# A minibinder for a bacterial glyoxalase-family protein

The binder covered a stretch of β-sheet and its adjoining loops on a bacterial glyoxalase/fosfomycin resistance/dioxygenase domain-containing protein. This surface offered an exposed strand edge, a loop carrying phenylalanine and tryptophan, and a second loop with a histidine. The target sequence used may be one domain of the whole protein.

Target sequence: MARLSYVIKFVADMDRAVAFYSETFGFAVKMTSPFWSEVDTGETVLALHPASAENPAGSCQLGFNLDDLRGFYEAGKVTFTAPPKEQHGTLLARMLDCEGAQVSLSG

Starting binder, 81 residues: SNYRIGRLDPGILLATVPYSVFTSENPSVLRGMYRLLQKVMEENGVKKVVVEFDNGELYLLRFKDGVYPFYPIETKEEAFQ

The predicted pose of the binder on its target:
């Protein structure tokens, strides 16, 4: 079982982006910082992160939570760019999708 | 984990954290730091954590008006304001 638990939007101006999404849609701001902010859209967290050459402003990275990330990794169905490593009691990994985009995995 | 949790004051925790959490391309690492610190604040009944990164930078994570603002500070004494 997999769930889209968060989406990262890479942004040029953090404060402007937080204000835009919270004011336009009425999303509650849950966390703010220069490096990472979160607005609550209900079932999926919209996360905001500074853009870079690798992740230009306007791009996104999808974040999926899996019930069995280690089993998914061992099945070998996709290319992993970062193998599962434990962080704070949760496994974290990264994979490529069908277009070569980076996707974050947790489970 | 390289996280270390101490206490500056009965109402203020001190966390020592690797600076690399800011530069990770994996959002779960930075998000994970946030979730851990929020959980520790709730378990200890505090509304403030001073975060000291291993590069010497200081940040304040607080709970205020339903929000967790996280922002730089220059001295630990600023957390007492």

In the starting model, binder helix 2 lay across the site, touching target Y6, I8, F35, W36 and H88, among others. Binder strand 5 paired through backbone hydrogen bonds with target K30 and T32, while helix 1 and strand 4 each placed a side chain against target F35.

A script chose the substitutions, and each trial was built on and compared with the baseline, meaning the best design up to that point. All structures and binding effects were computed, and would take experiments to confirm.

## Helix 2 and the flanking contacts

Trial 1 combined N26L/V67D. Binder N26, in the loop before helix 2, had rested against target R94, and binder V67, in strand 5, against target V29. The pair came out behind in the prediction and was dropped. The variant could not be placed reliably on the target, so its contacts were unknown. Leucine beside a charged arginine and aspartate beside a nonpolar valine were both plausible mismatches, but neither could be singled out.

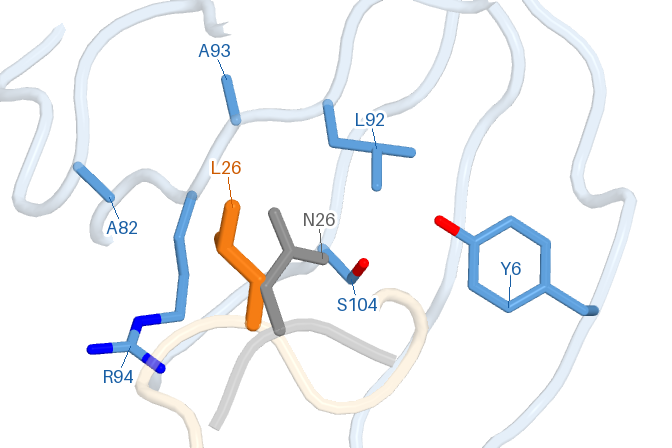
N26L near target Y6, L92, R94 and S104, with the old side chain in gray, the new one in orange and target residues in blue. In every panel, a dashed line is a polar contact in that particular model; the text follows the consensus of the predictions, so the two can differ.

Trial 2 made G32A in helix 2, where the glycine had no consistent contact with the target. Predicted binding was far stronger, and the variant became the baseline. The new methyl group only grazed target Q87, H88, T90 and L92, but binder V29 now met target Q87, and binder M33 met target H88. Glycine leaves a helix flexible, so replacing it probably steadied this turn and helped its neighbors settle against the target.

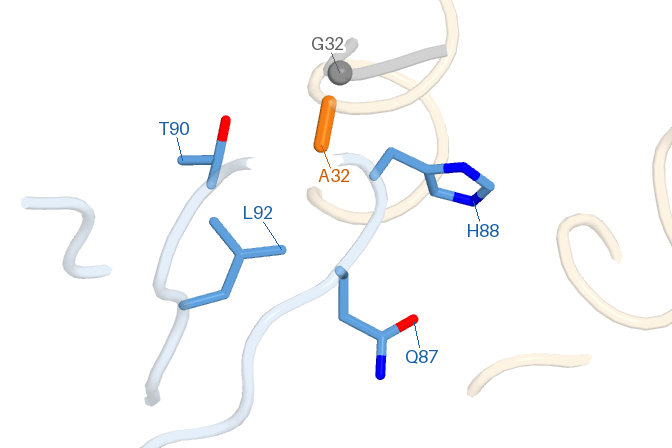
G32A beside target Q87, H88, T90 and L92.

## The target's aromatic loop

In trial 3, F22L replaced a helix 1 phenylalanine that lay against target F35. The substitution was predicted to strengthen binding and was carried forward. Leucine touched the same residue, so the contacts alone did not explain the gain. An aromatic partner was evidently unnecessary here, and the smaller, branched side chain may have fitted the target ring more comfortably.

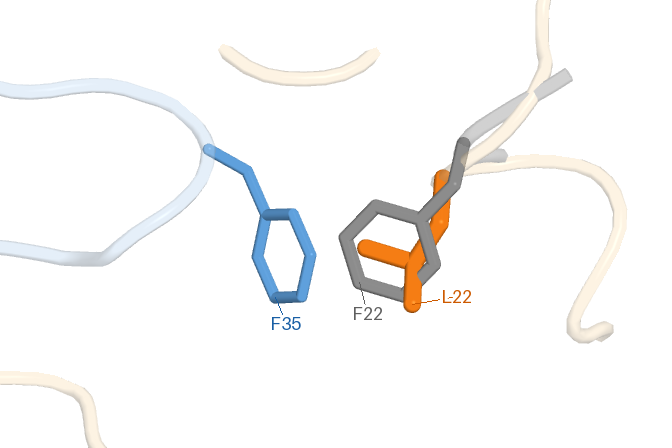
F22L next to target F35.

Trial 4 introduced Y34F/P69R. Binder Y34, in helix 2, had leaned on target M31, while binder P69, in strand 5, just brushed target T32. The variant scored above the baseline, and both substitutions were kept. Binder F34 reached target W36 as well as M31, and binder R69 still made little contact with target T32. The gain came despite the loss of a salt bridge from binder R35 to target E38 and of packing between binder V67 and target V29. Removing the hydroxyl may have suited the nonpolar patch, and removing proline may have relaxed the strand, but their contributions were not separated.

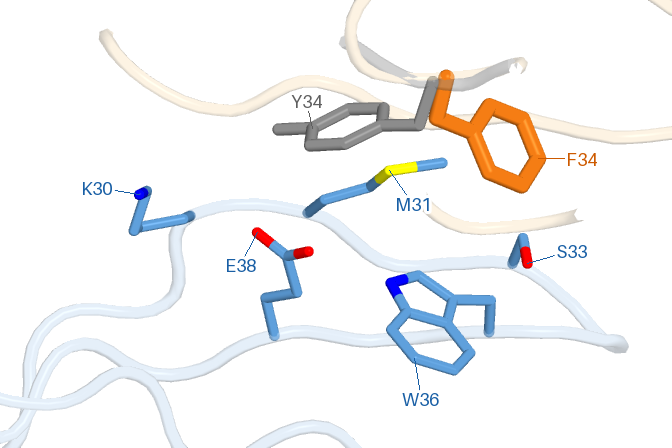
Y34F among target M31, S33, W36 and E38.

Trial 5 tested L30W/F34Y in helix 2. Binder L30 had been in contact with target F35 and W36, and binder F34 with target M31 and W36. This combination was inferior by the score and was set aside. The tryptophan kept both of leucine's partners, the tyrosine added a hydrogen bond to target S33, and binder L61 gained contact with target M31. The extra contacts therefore did not account for the result. Crowding by tryptophan or the cost of partly burying a hydroxyl could have outweighed them.

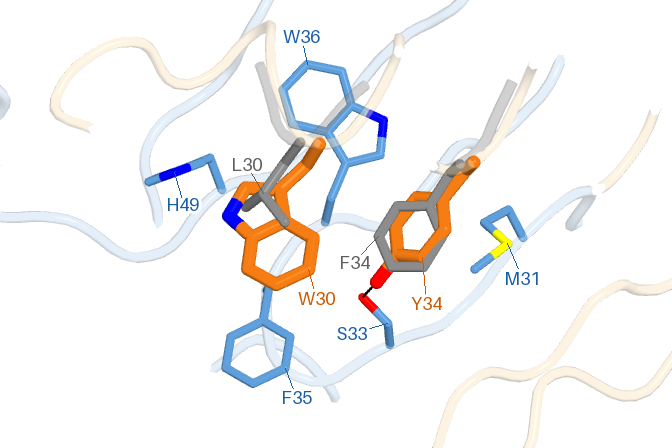
L30W/F34Y with target M31, S33, F35, W36 and H49.

Trial 6, L22R, exchanged the helix 1 leucine lying on target F35 for arginine. Predicted binding was weaker, so leucine stayed. Arginine still reached target F35, but binder M33 lost its contact with target H88. A long, charged side chain was probably a poorer partner for the nonpolar ring, and leucine ranked highest of the three residues compared here.

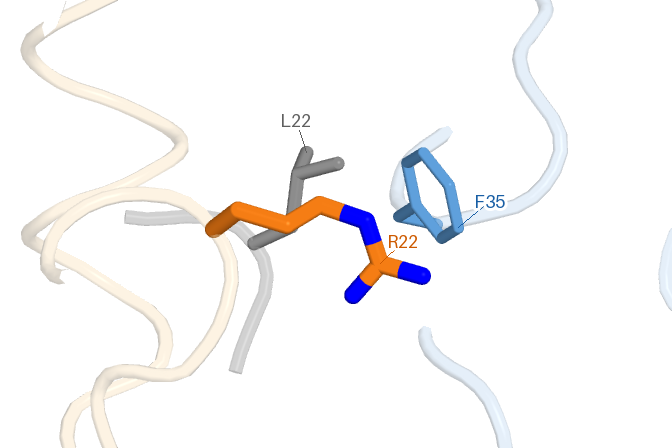
L22R alongside target F35.

## The histidine loop and the paired strand edge

Trial 7 made V21I in helix 1, where valine had only skimmed target H88. The prediction was essentially unchanged, and the baseline stood. Isoleucine made fuller contact with target H88, while binder A32, which had a marginal contact with that histidine in the baseline, lost it. One small contact may simply have replaced another.

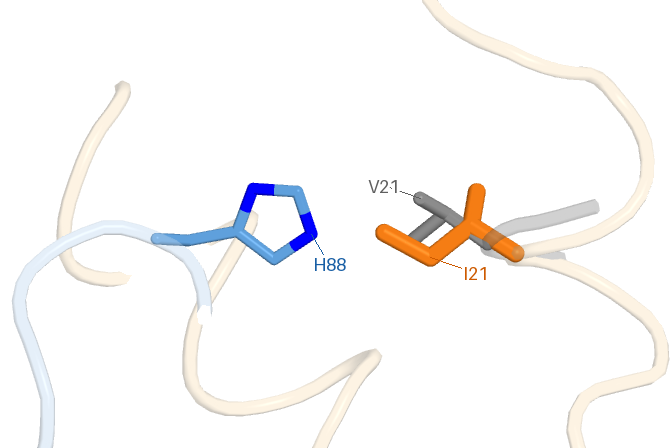
V21I near target H88.

In trial 8, Y68A removed a ring from strand 5. Binder Y68 had formed backbone hydrogen bonds with target K30 and T32 and had touched target M31. The variant scored level with the baseline and was not adopted. Alanine preserved all of these interactions, and binder V67 regained contact with target V29. Strands pair through their main-chain amides and carbonyls, which probably explained why the ring was dispensable.

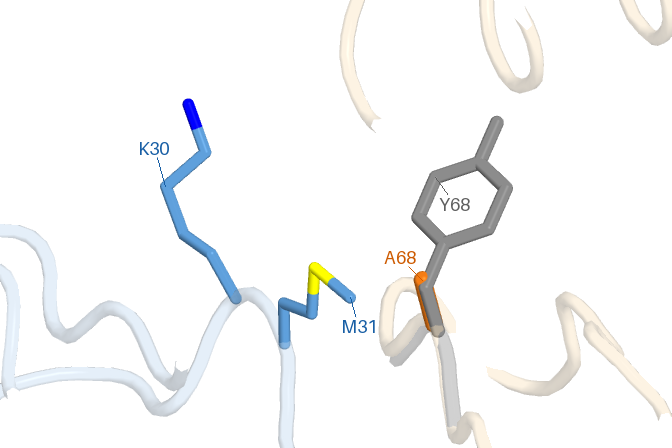
Y68A opposite target K30 and M31.

Trial 9 applied F70A farther along the strand. Binder F70 had made a backbone hydrogen bond with target T32 and lain against target S33 and F35. Predicted binding stayed about the same, and phenylalanine was retained. Alanine kept the hydrogen bond but gave up the packing, and binder Y3 and A32 lost contact with target H88. Meanwhile, binder F34 reached target F35 and binder Y59 reached target P34, which may have offset those losses.

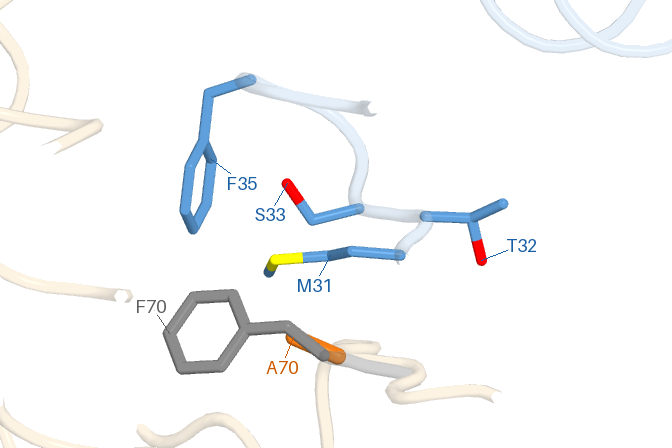
F70A beside target M31, T32, S33 and F35.

Trial 10, Y59F, removed the hydroxyl from a strand 4 tyrosine that sat against target F35. It came out neither ahead nor behind in the prediction, leaving the baseline in place. Phenylalanine made the same contact, suggesting that the hydroxyl had added little to the interaction between the rings.

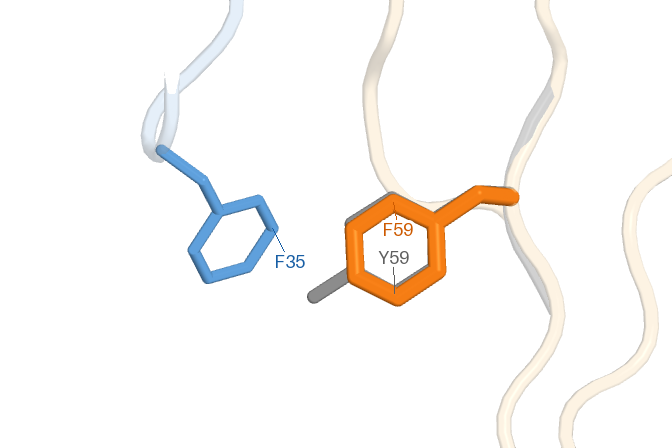
Y59F next to target F35.

Trial 11 combined Y68F/R69H in strand 5. Binder Y68 had paired with the backbone of target K30 and T32 and touched M31, whereas binder R69 had scarcely reached target T32. The score showed no clear difference, and neither substitution was kept. Phenylalanine maintained the tyrosine's contacts, histidine formed a hydrogen bond to target T32, and binder V67 met target V29. The new bond may have brought little net benefit because both partners could otherwise bond to water.

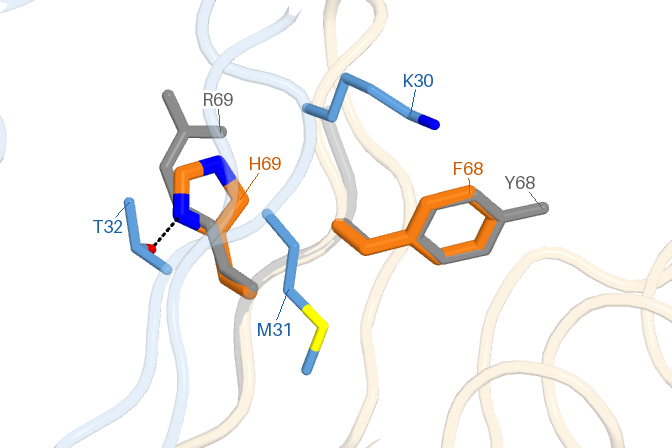
Y68F/R69H across from target K30, M31 and T32.

Trial 12 tested Y68F alone, at the same position facing target K30, M31 and T32. Predicted binding again matched the baseline, which was retained. The backbone bonds and the contact with target M31 persisted. Tyrosine, phenylalanine and alanine were thus interchangeable here by the score, and comparison with trial 11 suggested that R69H had little effect of its own.

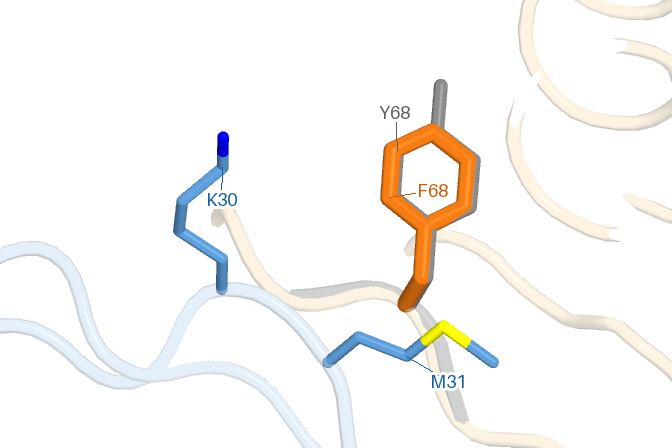
Y68F beside target K30 and M31.

## Helix 2 over the target sheet

In trial 13, A32T enlarged the helix 2 alanine that touched target H88. The two designs scored about equally, and alanine stayed. Threonine contacted both target Q87 and H88, but binder V29 and M33 lost their respective contacts with those residues. The larger side chain seemed to take over its neighbors' packing. Together with trial 2, this suggested that having a small side chain in place of glycine mattered more than its exact identity.

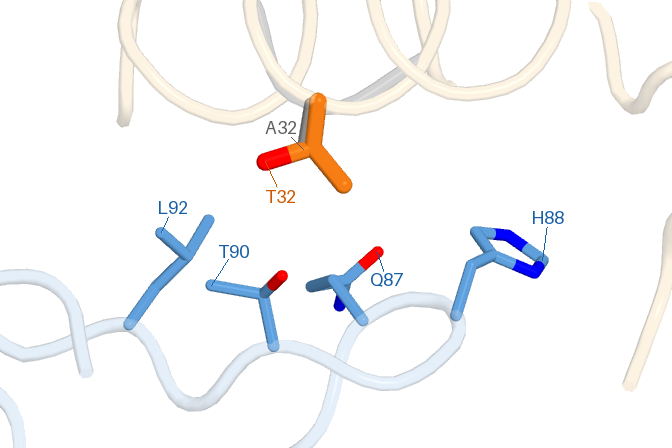
A32T among target Q87, H88, T90 and L92.

Trial 14 made S28H near the start of helix 2. The serine had formed hydrogen bonds with target Y6 and S104 and rested on target L92. The substitution was predicted to weaken binding greatly and was rejected. Histidine kept those interactions and added packing against target Y6 and S104. Along the helix, however, binder P27, V29 and A32 lost their contacts with target F10, Q87 and H88, respectively. The ring was probably too large for the space and shifted the helix on the sheet.

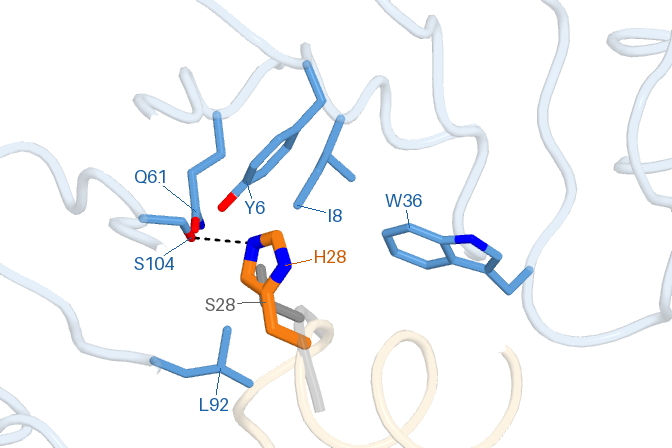
S28H with target Y6, I8, W36, L92 and S104.

## Binder strands 4 and 5

Trial 15, R69M, replaced the strand 5 arginine that lightly touched target T32. There was no appreciable change in predicted binding, so arginine remained. Methionine made equally little contact with target T32, although binder V67 again met target V29. The similar results for arginine, histidine and methionine argued against a specific role for positive charge at this position.

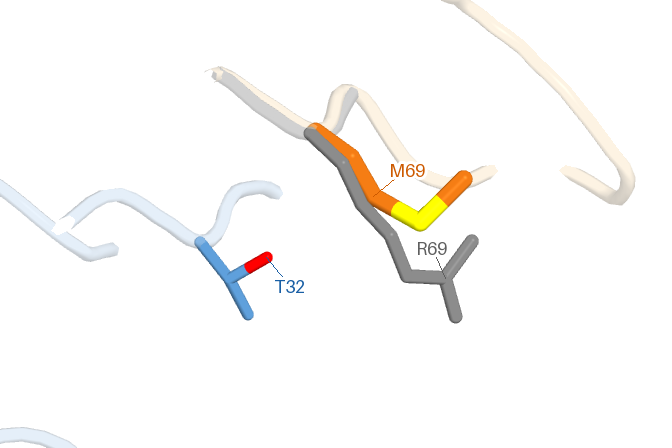
R69M near target T32.

Trial 16 introduced V29Q/V67Y. The binder's V29, in helix 2, had lain against target Q87, and binder V67 had made only glancing contact with the target's V29, K30 and M31. The variant scored below the baseline and was discarded. Tyrosine settled against target V29 and K30, but glutamine hardly reached target Q87, and binder A32 and M33 both lost target H88. Looser packing along the helix may have outweighed the added strand contact, though either substitution could have been responsible.

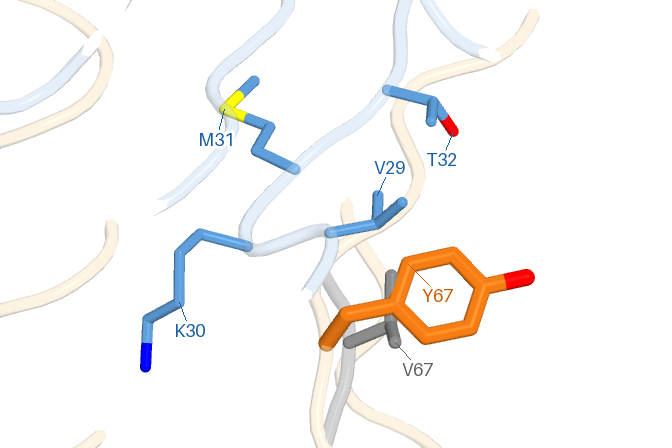
V67Y alongside target V29, K30, M31 and T32.

Trial 17 made L61M in strand 4, where leucine had been just within reach of target M31. The prediction was about even, and the baseline was kept. The flexible methionine made fuller contact with target M31, but the benefit may have been too small to repay the cost of holding that side chain still.

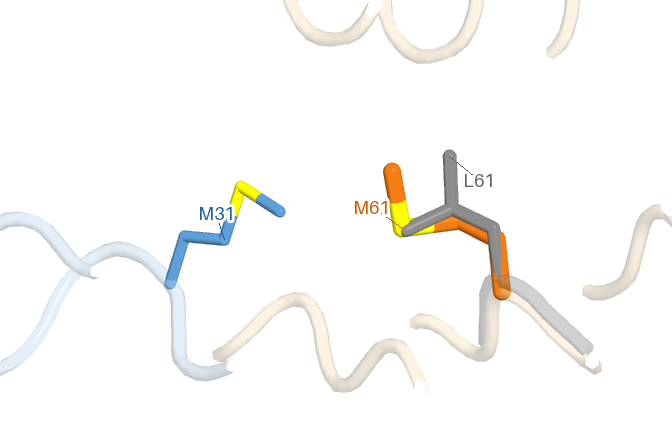
L61M next to target M31.

## The whole interface

The best design overall was the one from trial 4, carrying F22L/G32A/Y34F/P69R. Its predicted binding was far stronger than that of the starting design, and its interface was modelled with confidence.

Final binder: SNYRIGRLDPGILLATVPYSVLTSENPSVLRAMFRLLQKVMEENGVKKVVVEFDNGELYLLRFKDGVYRFYPIETKEEAFQ

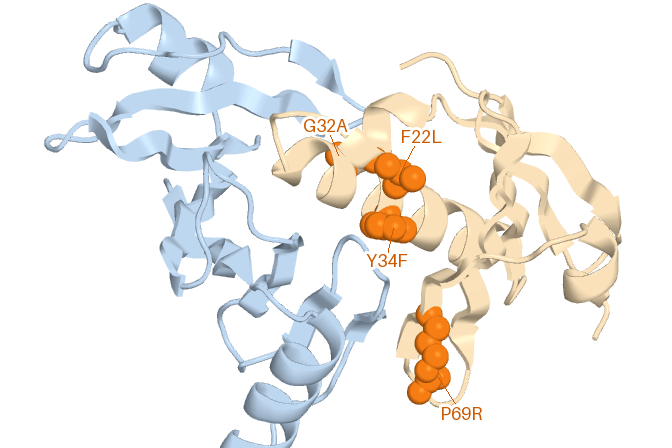
The final complex, with the target in pale blue, the binder in pale orange and the side chains that differed from the start as orange spheres.

The predictions favored a binder with helix 2 seated closely on the target sheet. Binder P27 lay against target I8, F10 and H49, and binder R31 against target Y6 and W36. Binder position 28 suited a small hydrogen-bonding residue, serine, facing target Y6 and S104, while position 32 suited alanine or threonine. Around them, binder V29 met target Q87, and binder S1, Y3, M33 and L36 gathered at target H88, although these positions were not varied individually.

Against target M31, F35 and W36, the favored design used nonpolar side chains of moderate size, with leucine at binder positions 22 and 30 and phenylalanine at 34. Either tyrosine or phenylalanine served at binder position 59. Along the strand edge, binder positions 68 and 70 supplied backbone pairing and each tolerated alanine, while position 69 accepted arginine, histidine or methionine.

The predictions argued against glycine at binder position 32, a bulky ring at 28 and arginine at 22, as well as the combinations N26L/V67D, L30W/F34Y and V29Q/V67Y. Added contacts at the margins brought no clear predicted benefit, so the favored pattern was a snug helix, nonpolar cover for the aromatic loop and an intact strand pairing.